The target was a DUF5678 domain-containing protein from an unclassified member of Candidatus Altiarchaeales, possibly just one domain of it. The binding site centred on a stretch from the target's strands and an acidic connecting loop, flanked by hydrophobic side chains and charged helical surfaces.

Target sequence: MEKTQKWREVMSKYVPEDFRYREYEGGYAVIIDKDVKFVPKDGDVVGTLEKIRSECPEKIPKLIKLHRG

The starting binder was a 125-residue nanobody: QVQLQESGGGLVQAGGSLRLSCAASGRTFSRYSMGWFRQAPGKEREFVATINPSGSSTYYTDSVKGRFTISRDNAKNTVYLQMNSLKPDDTAVYYCAAANGFPLYGGRASLYDYWGQGTQVTVSS

Computed backbone of the complex, before any changes:
Amino acid sequence: MEKTQKWREVMSKYVPEDFRYREYEGGYAVIIDKDVKFVPKDGDVVGTLEKIRSECPEKIPKLIKLHRG
Amino acid sequence: QVQLQESGGGLVQAGGSLRLSCAASGRTFSRYSMGWFRQAPGKEREFVATINPSGSSTYYTDSVKGRFTISRDNAKNTVYLQMNSLKPDDTAVYYCAAANGFPLYGGRASLYDYWGQGTQVTVSS
Repeated sequence: MEKTQKWREVMSKYVPEDFRYREYEGGYAVIIDKDVKFVPKDGDVVGTLEKIRSECPEKIPKLIKLHRG
Repeated sequence: QVQLQESGGGLVQAGGSLRLSCAASGRTFSRYSMGWFRQAPGKEREFVATINPSGSSTYYTDSVKGRFTISRDNAKNTVYLQMNSLKPDDTAVYYCAAANGFPLYGGRASLYDYWGQGTQVTVSS
């Protein structure tokens, strides 16, 4: 309950107001600067982070778990 | 889970124009951010342009600003790159890409999930 409200507040800074999260819930959002990438629940979040770090080694991406509730 | 196919490449004289198309399979096209990248022989792939899901925001690499226009038609599941005032330096394989997310500012290839096979653009002097 509280976890779902917390991540939605954080994400509201990075996505359009009318964005629907439905098929991404249970997964992750990866944020780097103002850019956002969604990783589905069964997706390879570690591999995704490694690709981003290889491309942008001076940036530290923020990882947000999109809890269903 | 989306398949992308570019078309419209070819040989063109410097100063000429080409319009690239990228057809997407799948009914969720309107949810993706779309981008164009290019790769010249012996060079790393570079960002060209990106467009958000609604088509309301676009970004371009500096070398194509004012010459290239990215657009999309969500009813046709297609993204376009209109390339005007072409230069020999624009010669490359052009790739269409789709992202689950909003890779608006960085031009970061690692943020795009799906890639087409590419279409060759050759600009002769």

Residues are numbered sequentially along each chain, not by an antibody scheme. Every structure and binding outcome here was predicted by computer, not measured. Each mutant was made from, and compared with, the baseline, meaning the best design up to that point.

## Mutant 1: Arg108Gln

Changing Arg108 in the binder's CDR3 to glutamine made the modelled interaction far weaker. The arginine had formed salt bridges with target Asp33 and Asp35 and packed against Ile32 and Cys56. The mutant had no reliable placement, perhaps because the shorter, neutral glutamine could replace neither the charge pairing nor the packing.

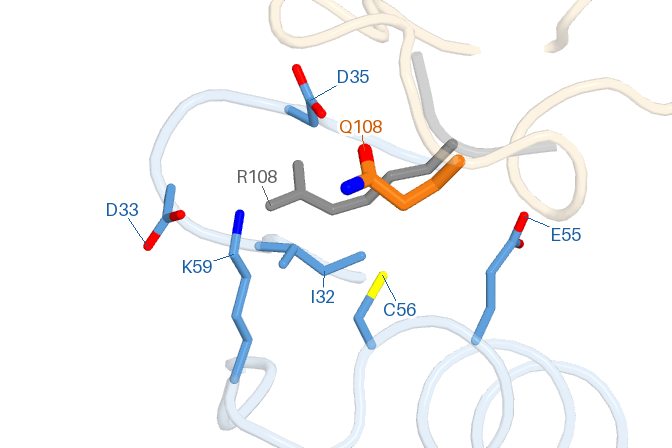
Arg108Gln near target Ile32, Asp33, Asp35 and Cys56, with the old side chain gray, the new one orange and target residues blue. These views use one predicted model apiece and draw its polar contacts as dashes; some don't hold up in repeat predictions, and the text doesn't count them.

## Mutant 2: Gly101Leu

With Gly101Leu in CDR3, the modelled interaction became much weaker. The glycine had only grazed target Val36, Lys37 and Phe38, and no convincing complex emerged with leucine. The loop may have needed glycine's small size or backbone freedom.

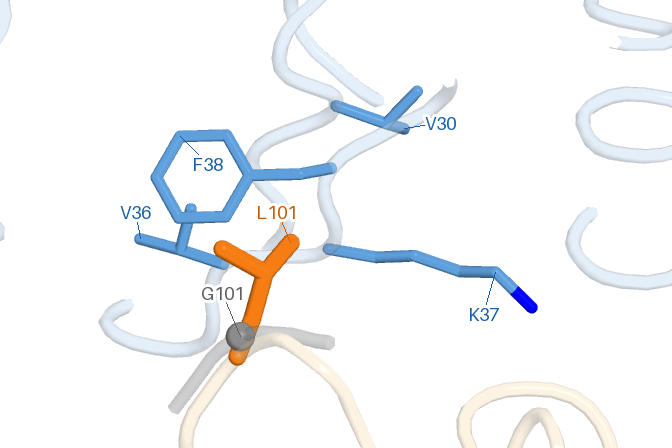
Gly101Leu laid onto the earlier pose, beside target Val36, Lys37 and Phe38.

## Mutant 3: Asn100Phe

Asn100Phe, also in CDR3, weakened the modelled interaction. Phenylalanine kept the backbone hydrogen bond to target Phe38 and packed against Tyr24, Phe38 and Pro40, but lost asparagine's hydrogen bond to Tyr24. The extra packing apparently did not repay that loss.

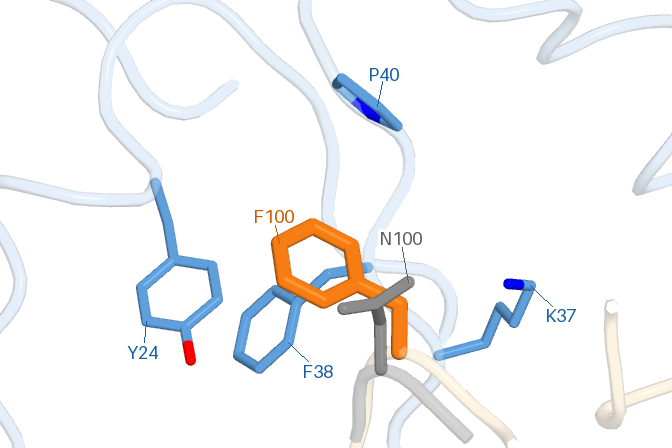
Asn100Phe with target Tyr24, Phe38 and Pro40.

## Mutant 4: Ala109Lys and Ser110Gln

Together, Ala109Lys and Ser110Gln gave a weaker modelled interaction. Both original CDR3 residues had hydrogen-bonded to target Glu55, with the serine also resting against Lys51 and Ile52. The mutant's position was uncertain. Longer side chains may have crowded this helix, though neither change was tested alone.

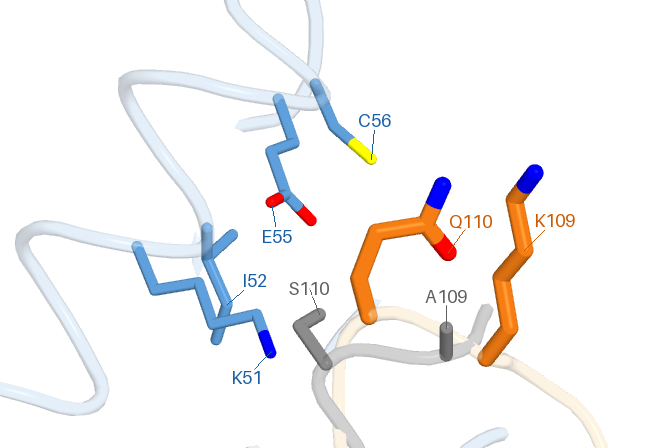
Ala109Lys and Ser110Gln near target Lys51, Ile52 and Glu55.

## Mutant 5: Phe102Leu and Pro103Tyr

The modelled interaction weakened when CDR3 took Phe102Leu and Pro103Tyr. Phe102 had lain against target Val15, Pro16, Phe19 and Phe38, whereas leucine packed only against Lys37. Unlike the barely engaged proline, Tyr103 reached Phe19, and it took over the backbone bond to Val36. The hydrophobic patch seemed less well covered, and binder Asn100 lost its backbone bond to Phe38.

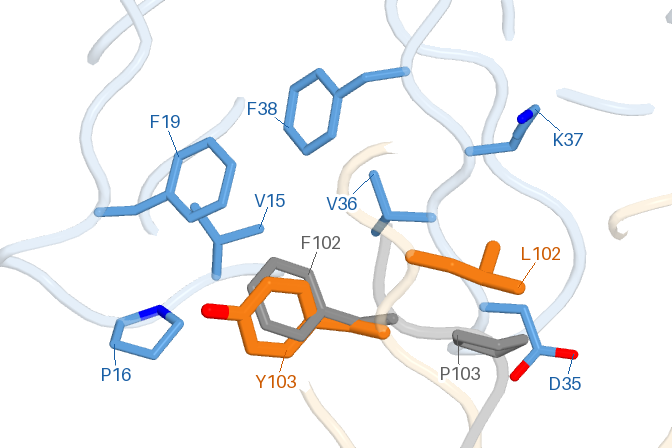
Phe102Leu and Pro103Tyr among target Val15, Pro16, Phe19, Lys37 and Phe38.

## Mutant 6: Pro103Val and Leu104Ile

Pro103Val with Leu104Ile made the modelled interaction far stronger, and this mutant became the baseline. Val103 packed against target Lys37. Where Leu104 had offered a backbone bond to Asp35, Ile104 packed against Tyr14, Val36 and Phe38 and paired its backbone with Val36. Both new residues favor extended backbones, which may have suited the target's strand, but their contributions could not be separated.

The binder also shifted. Its Asn100 let go of target Tyr24 and Phe38, while its CDR2 residues Ser54 and Ser56 gained hydrogen bonds to target Asp18.

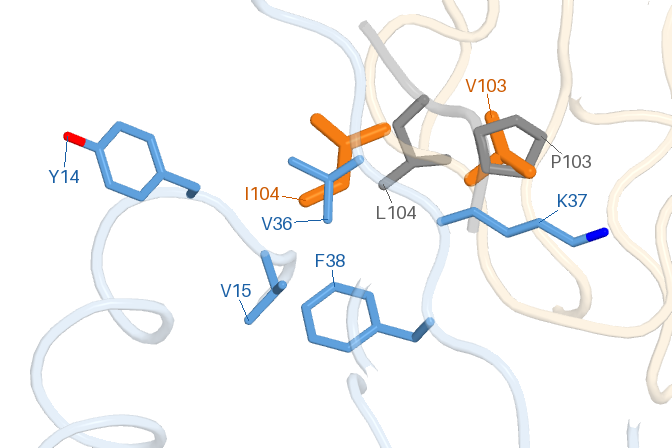
Pro103Val and Leu104Ile with target Tyr14, Val36, Lys37 and Phe38, the old binder laid onto the new pose.

## Mutant 7: Arg108Tyr and Ser110Ala

Combining Arg108Tyr and Ser110Ala strengthened the modelled interaction, so both were carried forward. Tyrosine gave up the salt bridges but packed against target Ile32, Asp33, Asp35 and Cys56, hydrogen-bonded to Asp33, and removed a positive charge near Lys59. Alanine kept serine's helix packing and backbone bond to Glu55, losing the side-chain bond. Position 108 evidently could do without a charge, although the gain belonged to the pair.

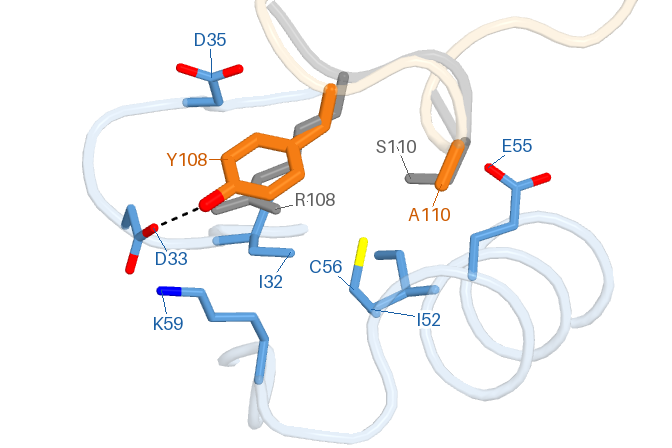
Arg108Tyr and Ser110Ala with target Ile32, Asp33, Asp35, Glu55 and Lys59.

## Mutant 8: Tyr105His and Leu111Lys

The CDR3 changes Tyr105His and Leu111Lys left the modelled interaction much weaker. Histidine kept tyrosine's packing against target Lys34 and Asp35 and added hydrogen bonds to Asp35. Lys111 formed a salt bridge with Asp35 but lost leucine's packing and backbone bond with Lys37. The binder moved, breaking the CDR2 bonds to Asp18 and its Phe102 contact with target Tyr24, which probably outweighed the new polar contacts.

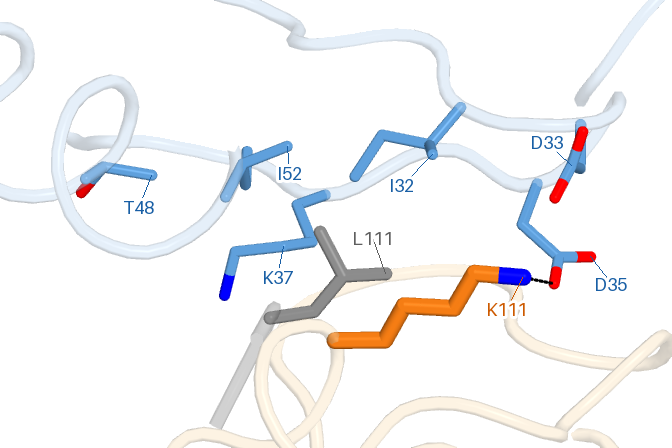
Leu111Lys near target Ile32, Asp35 and Lys37.

## Mutant 9: Tyr105Arg

Tyr105Arg left the modelled interaction about the same and was not kept. Arginine packed against target Lys34 and Asp35 as tyrosine had, despite its charge lying near the lysine. The ring therefore seemed dispensable.

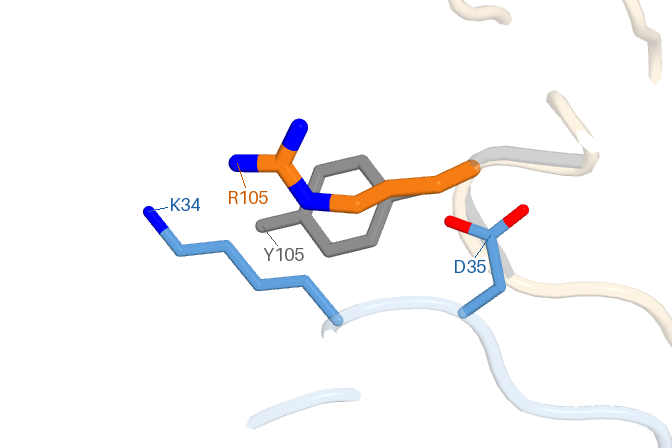
Tyr105Arg beside target Lys34 and Asp35.

## Mutant 10: Gly106Leu and Tyr108Phe

A much weaker modelled interaction followed Gly106Leu and Tyr108Phe. Leucine kept glycine's backbone bond to target Asp35 and added packing against Ile32 and Asp35. Phe108, lacking the hydroxyl, lost the bond to Asp33 and moved toward Ile52 and Glu55. The whole binder shifted off Asp18 and Tyr24. Crowding at 106, the missing hydroxyl, or both could have been responsible.

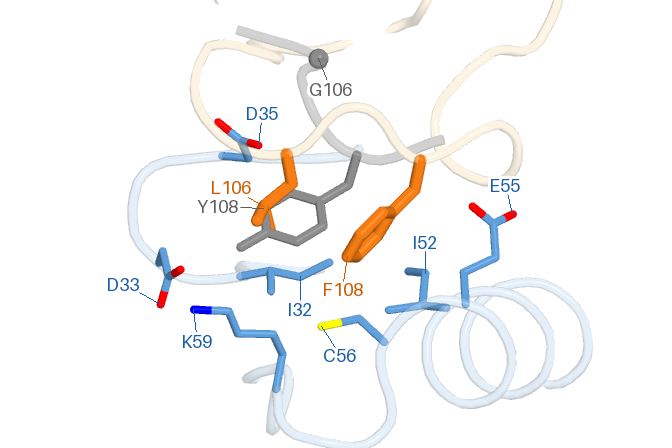
Gly106Leu and Tyr108Phe with target Ile32, Asp33, Asp35, Ile52 and Glu55.

## Mutant 11: Gly101Phe

Gly101Phe sharply weakened the modelled interaction. The ring packed against target Tyr24 and Phe38, which glycine had only brushed, but binder Phe102 lost Tyr24 and the CDR2 bonds to Asp18 disappeared. As with leucine, bulk here seemed to disturb the loop's fit.

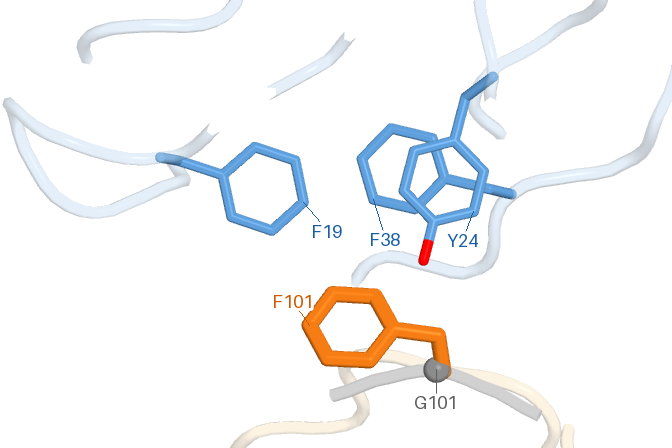
Gly101Phe near target Phe19, Tyr24 and Phe38, the old binder laid onto the new pose.

## Mutant 12: Leu111Met and Tyr112Ile

With Leu111Met and Tyr112Ile in CDR3, the modelled interaction got weaker. Methionine preserved leucine's contacts with target Asp35 and Lys37 and also reached Ile32. Isoleucine lost tyrosine's backbone bond to Lys51 and made no lasting contact. The binder shifted, releasing Asp18 and Tyr14, which may explain the decline without showing which change caused it.

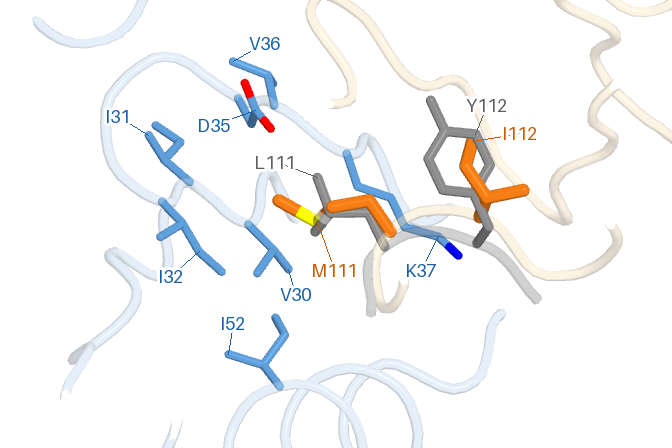
Leu111Met and Tyr112Ile with target Ile32, Asp35, Lys37 and Ile52.

## Mutant 13: Tyr108Trp

Tyr108Trp produced a weaker modelled interaction. Tryptophan still packed against target Ile32, Asp35 and Cys56 and added Lys59, but lost both packing and hydrogen bonding with Asp33. This single change suggested that tyrosine's shape and hydroxyl mattered more than ring size.

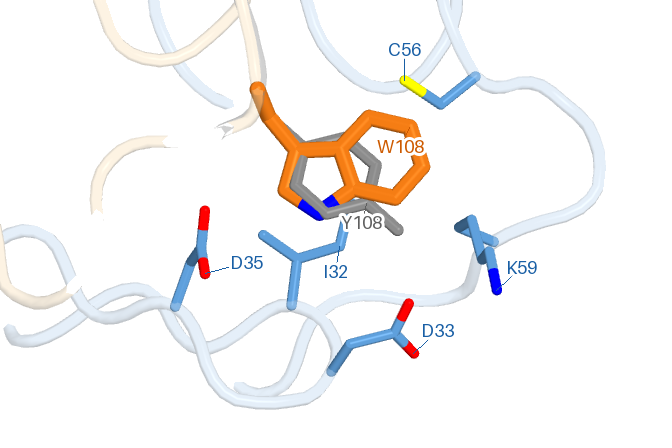
Tyr108Trp among target Ile32, Asp33, Asp35, Cys56 and Lys59.

## Mutant 14: Ser57Lys and Gly106Asp

The modelled interaction was far weaker with Ser57Lys in CDR2 and Gly106Asp in CDR3. Serine had scarcely touched target Pro16, and lysine found no stable partner. Asp106 retained the backbone bond to Asp35 but put a negative charge beside Asp33 and Asp35. Repulsion was a plausible, though not isolated, cause. The binder shifted and again lost its bonds to Asp18.

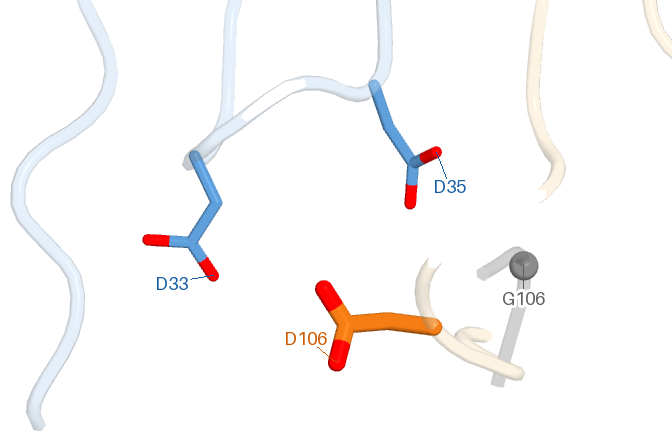
Gly106Asp beside target Asp33 and Asp35, the old binder laid onto the new pose.

## Mutant 15: Val103Leu

Val103Leu made the modelled interaction stronger and joined the baseline. Both residues packed against target Lys37, and binder Tyr108 lost its backbone bond to Asp35, so the contacts did not explain the gain. Leucine may simply have fitted better along the lysine's hydrocarbon chain.

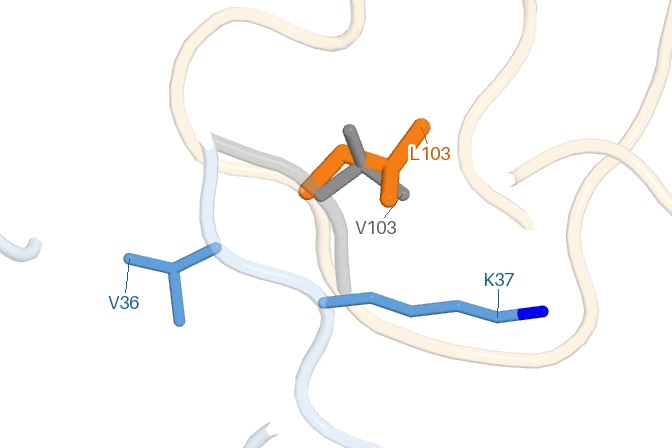
Val103Leu with target Val36 and Lys37.

## Mutant 16: Tyr105Arg

On this baseline, Tyr105Arg left the modelled interaction essentially unchanged, and tyrosine was retained. Arginine again packed against target Lys34 and Asp35 with its charge near the lysine, while binder Leu111 lost its packing against Asp35.

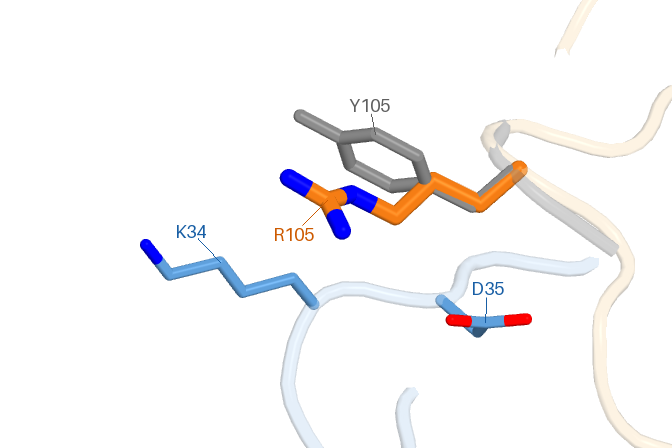
Tyr105Arg next to target Lys34 and Asp35.

## The final design and the target's preferences

The best design was mutant 15, which differed from the start by Pro103Leu, Leu104Ile, Arg108Tyr and Ser110Ala. Its modelled interaction was far stronger than the starting one, and its interface was confidently predicted.

Final sequence: QVQLQESGGGLVQAGGSLRLSCAASGRTFSRYSMGWFRQAPGKEREFVATINPSGSSTYYTDSVKGRFTISRDNAKNTVYLQMNSLKPDDTAVYYCAAANGFLIYGGYAALYDYWGQGTQVTVSS

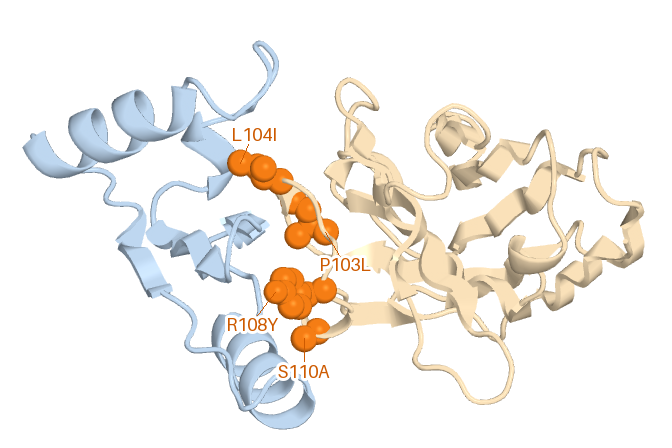
The final complex, with the target pale blue, the binder pale orange and the changed side chains as orange spheres.

The predictions favored a CDR3 that paired its backbone with target Val36 and Phe38 while covering the neighbouring hydrophobic patch. That meant an aromatic at binder position 102 against Pro16, Phe19, Tyr24 and Phe38, leucine at 103 against Lys37, and isoleucine at 104 against Tyr14, Val36 and Phe38. At 108 they favored tyrosine, which combined packing with a hydrogen bond to Asp33. A small residue at 110 suited the target's helix, and leucine at 111 suited Lys37. Position 105 accepted tyrosine or arginine.

Around this core, binder Arg31 formed salt bridges with target Glu23 and Asp42, and binder Asp113 with target Lys37 and Lys51. Binder Ser54 and Ser56 held target Asp18, and every mutant that lost those bonds was predicted to bind more weakly.

The predictions argued against bulk at 101 and against glutamine or tryptophan at 108. Less certainly, because these changes came in pairs, they disfavored replacing Gly106, especially with an acid, lengthening 109 and 110, or putting lysine at 111. New local contacts did not pay off when they came at the expense of the binder's hold elsewhere.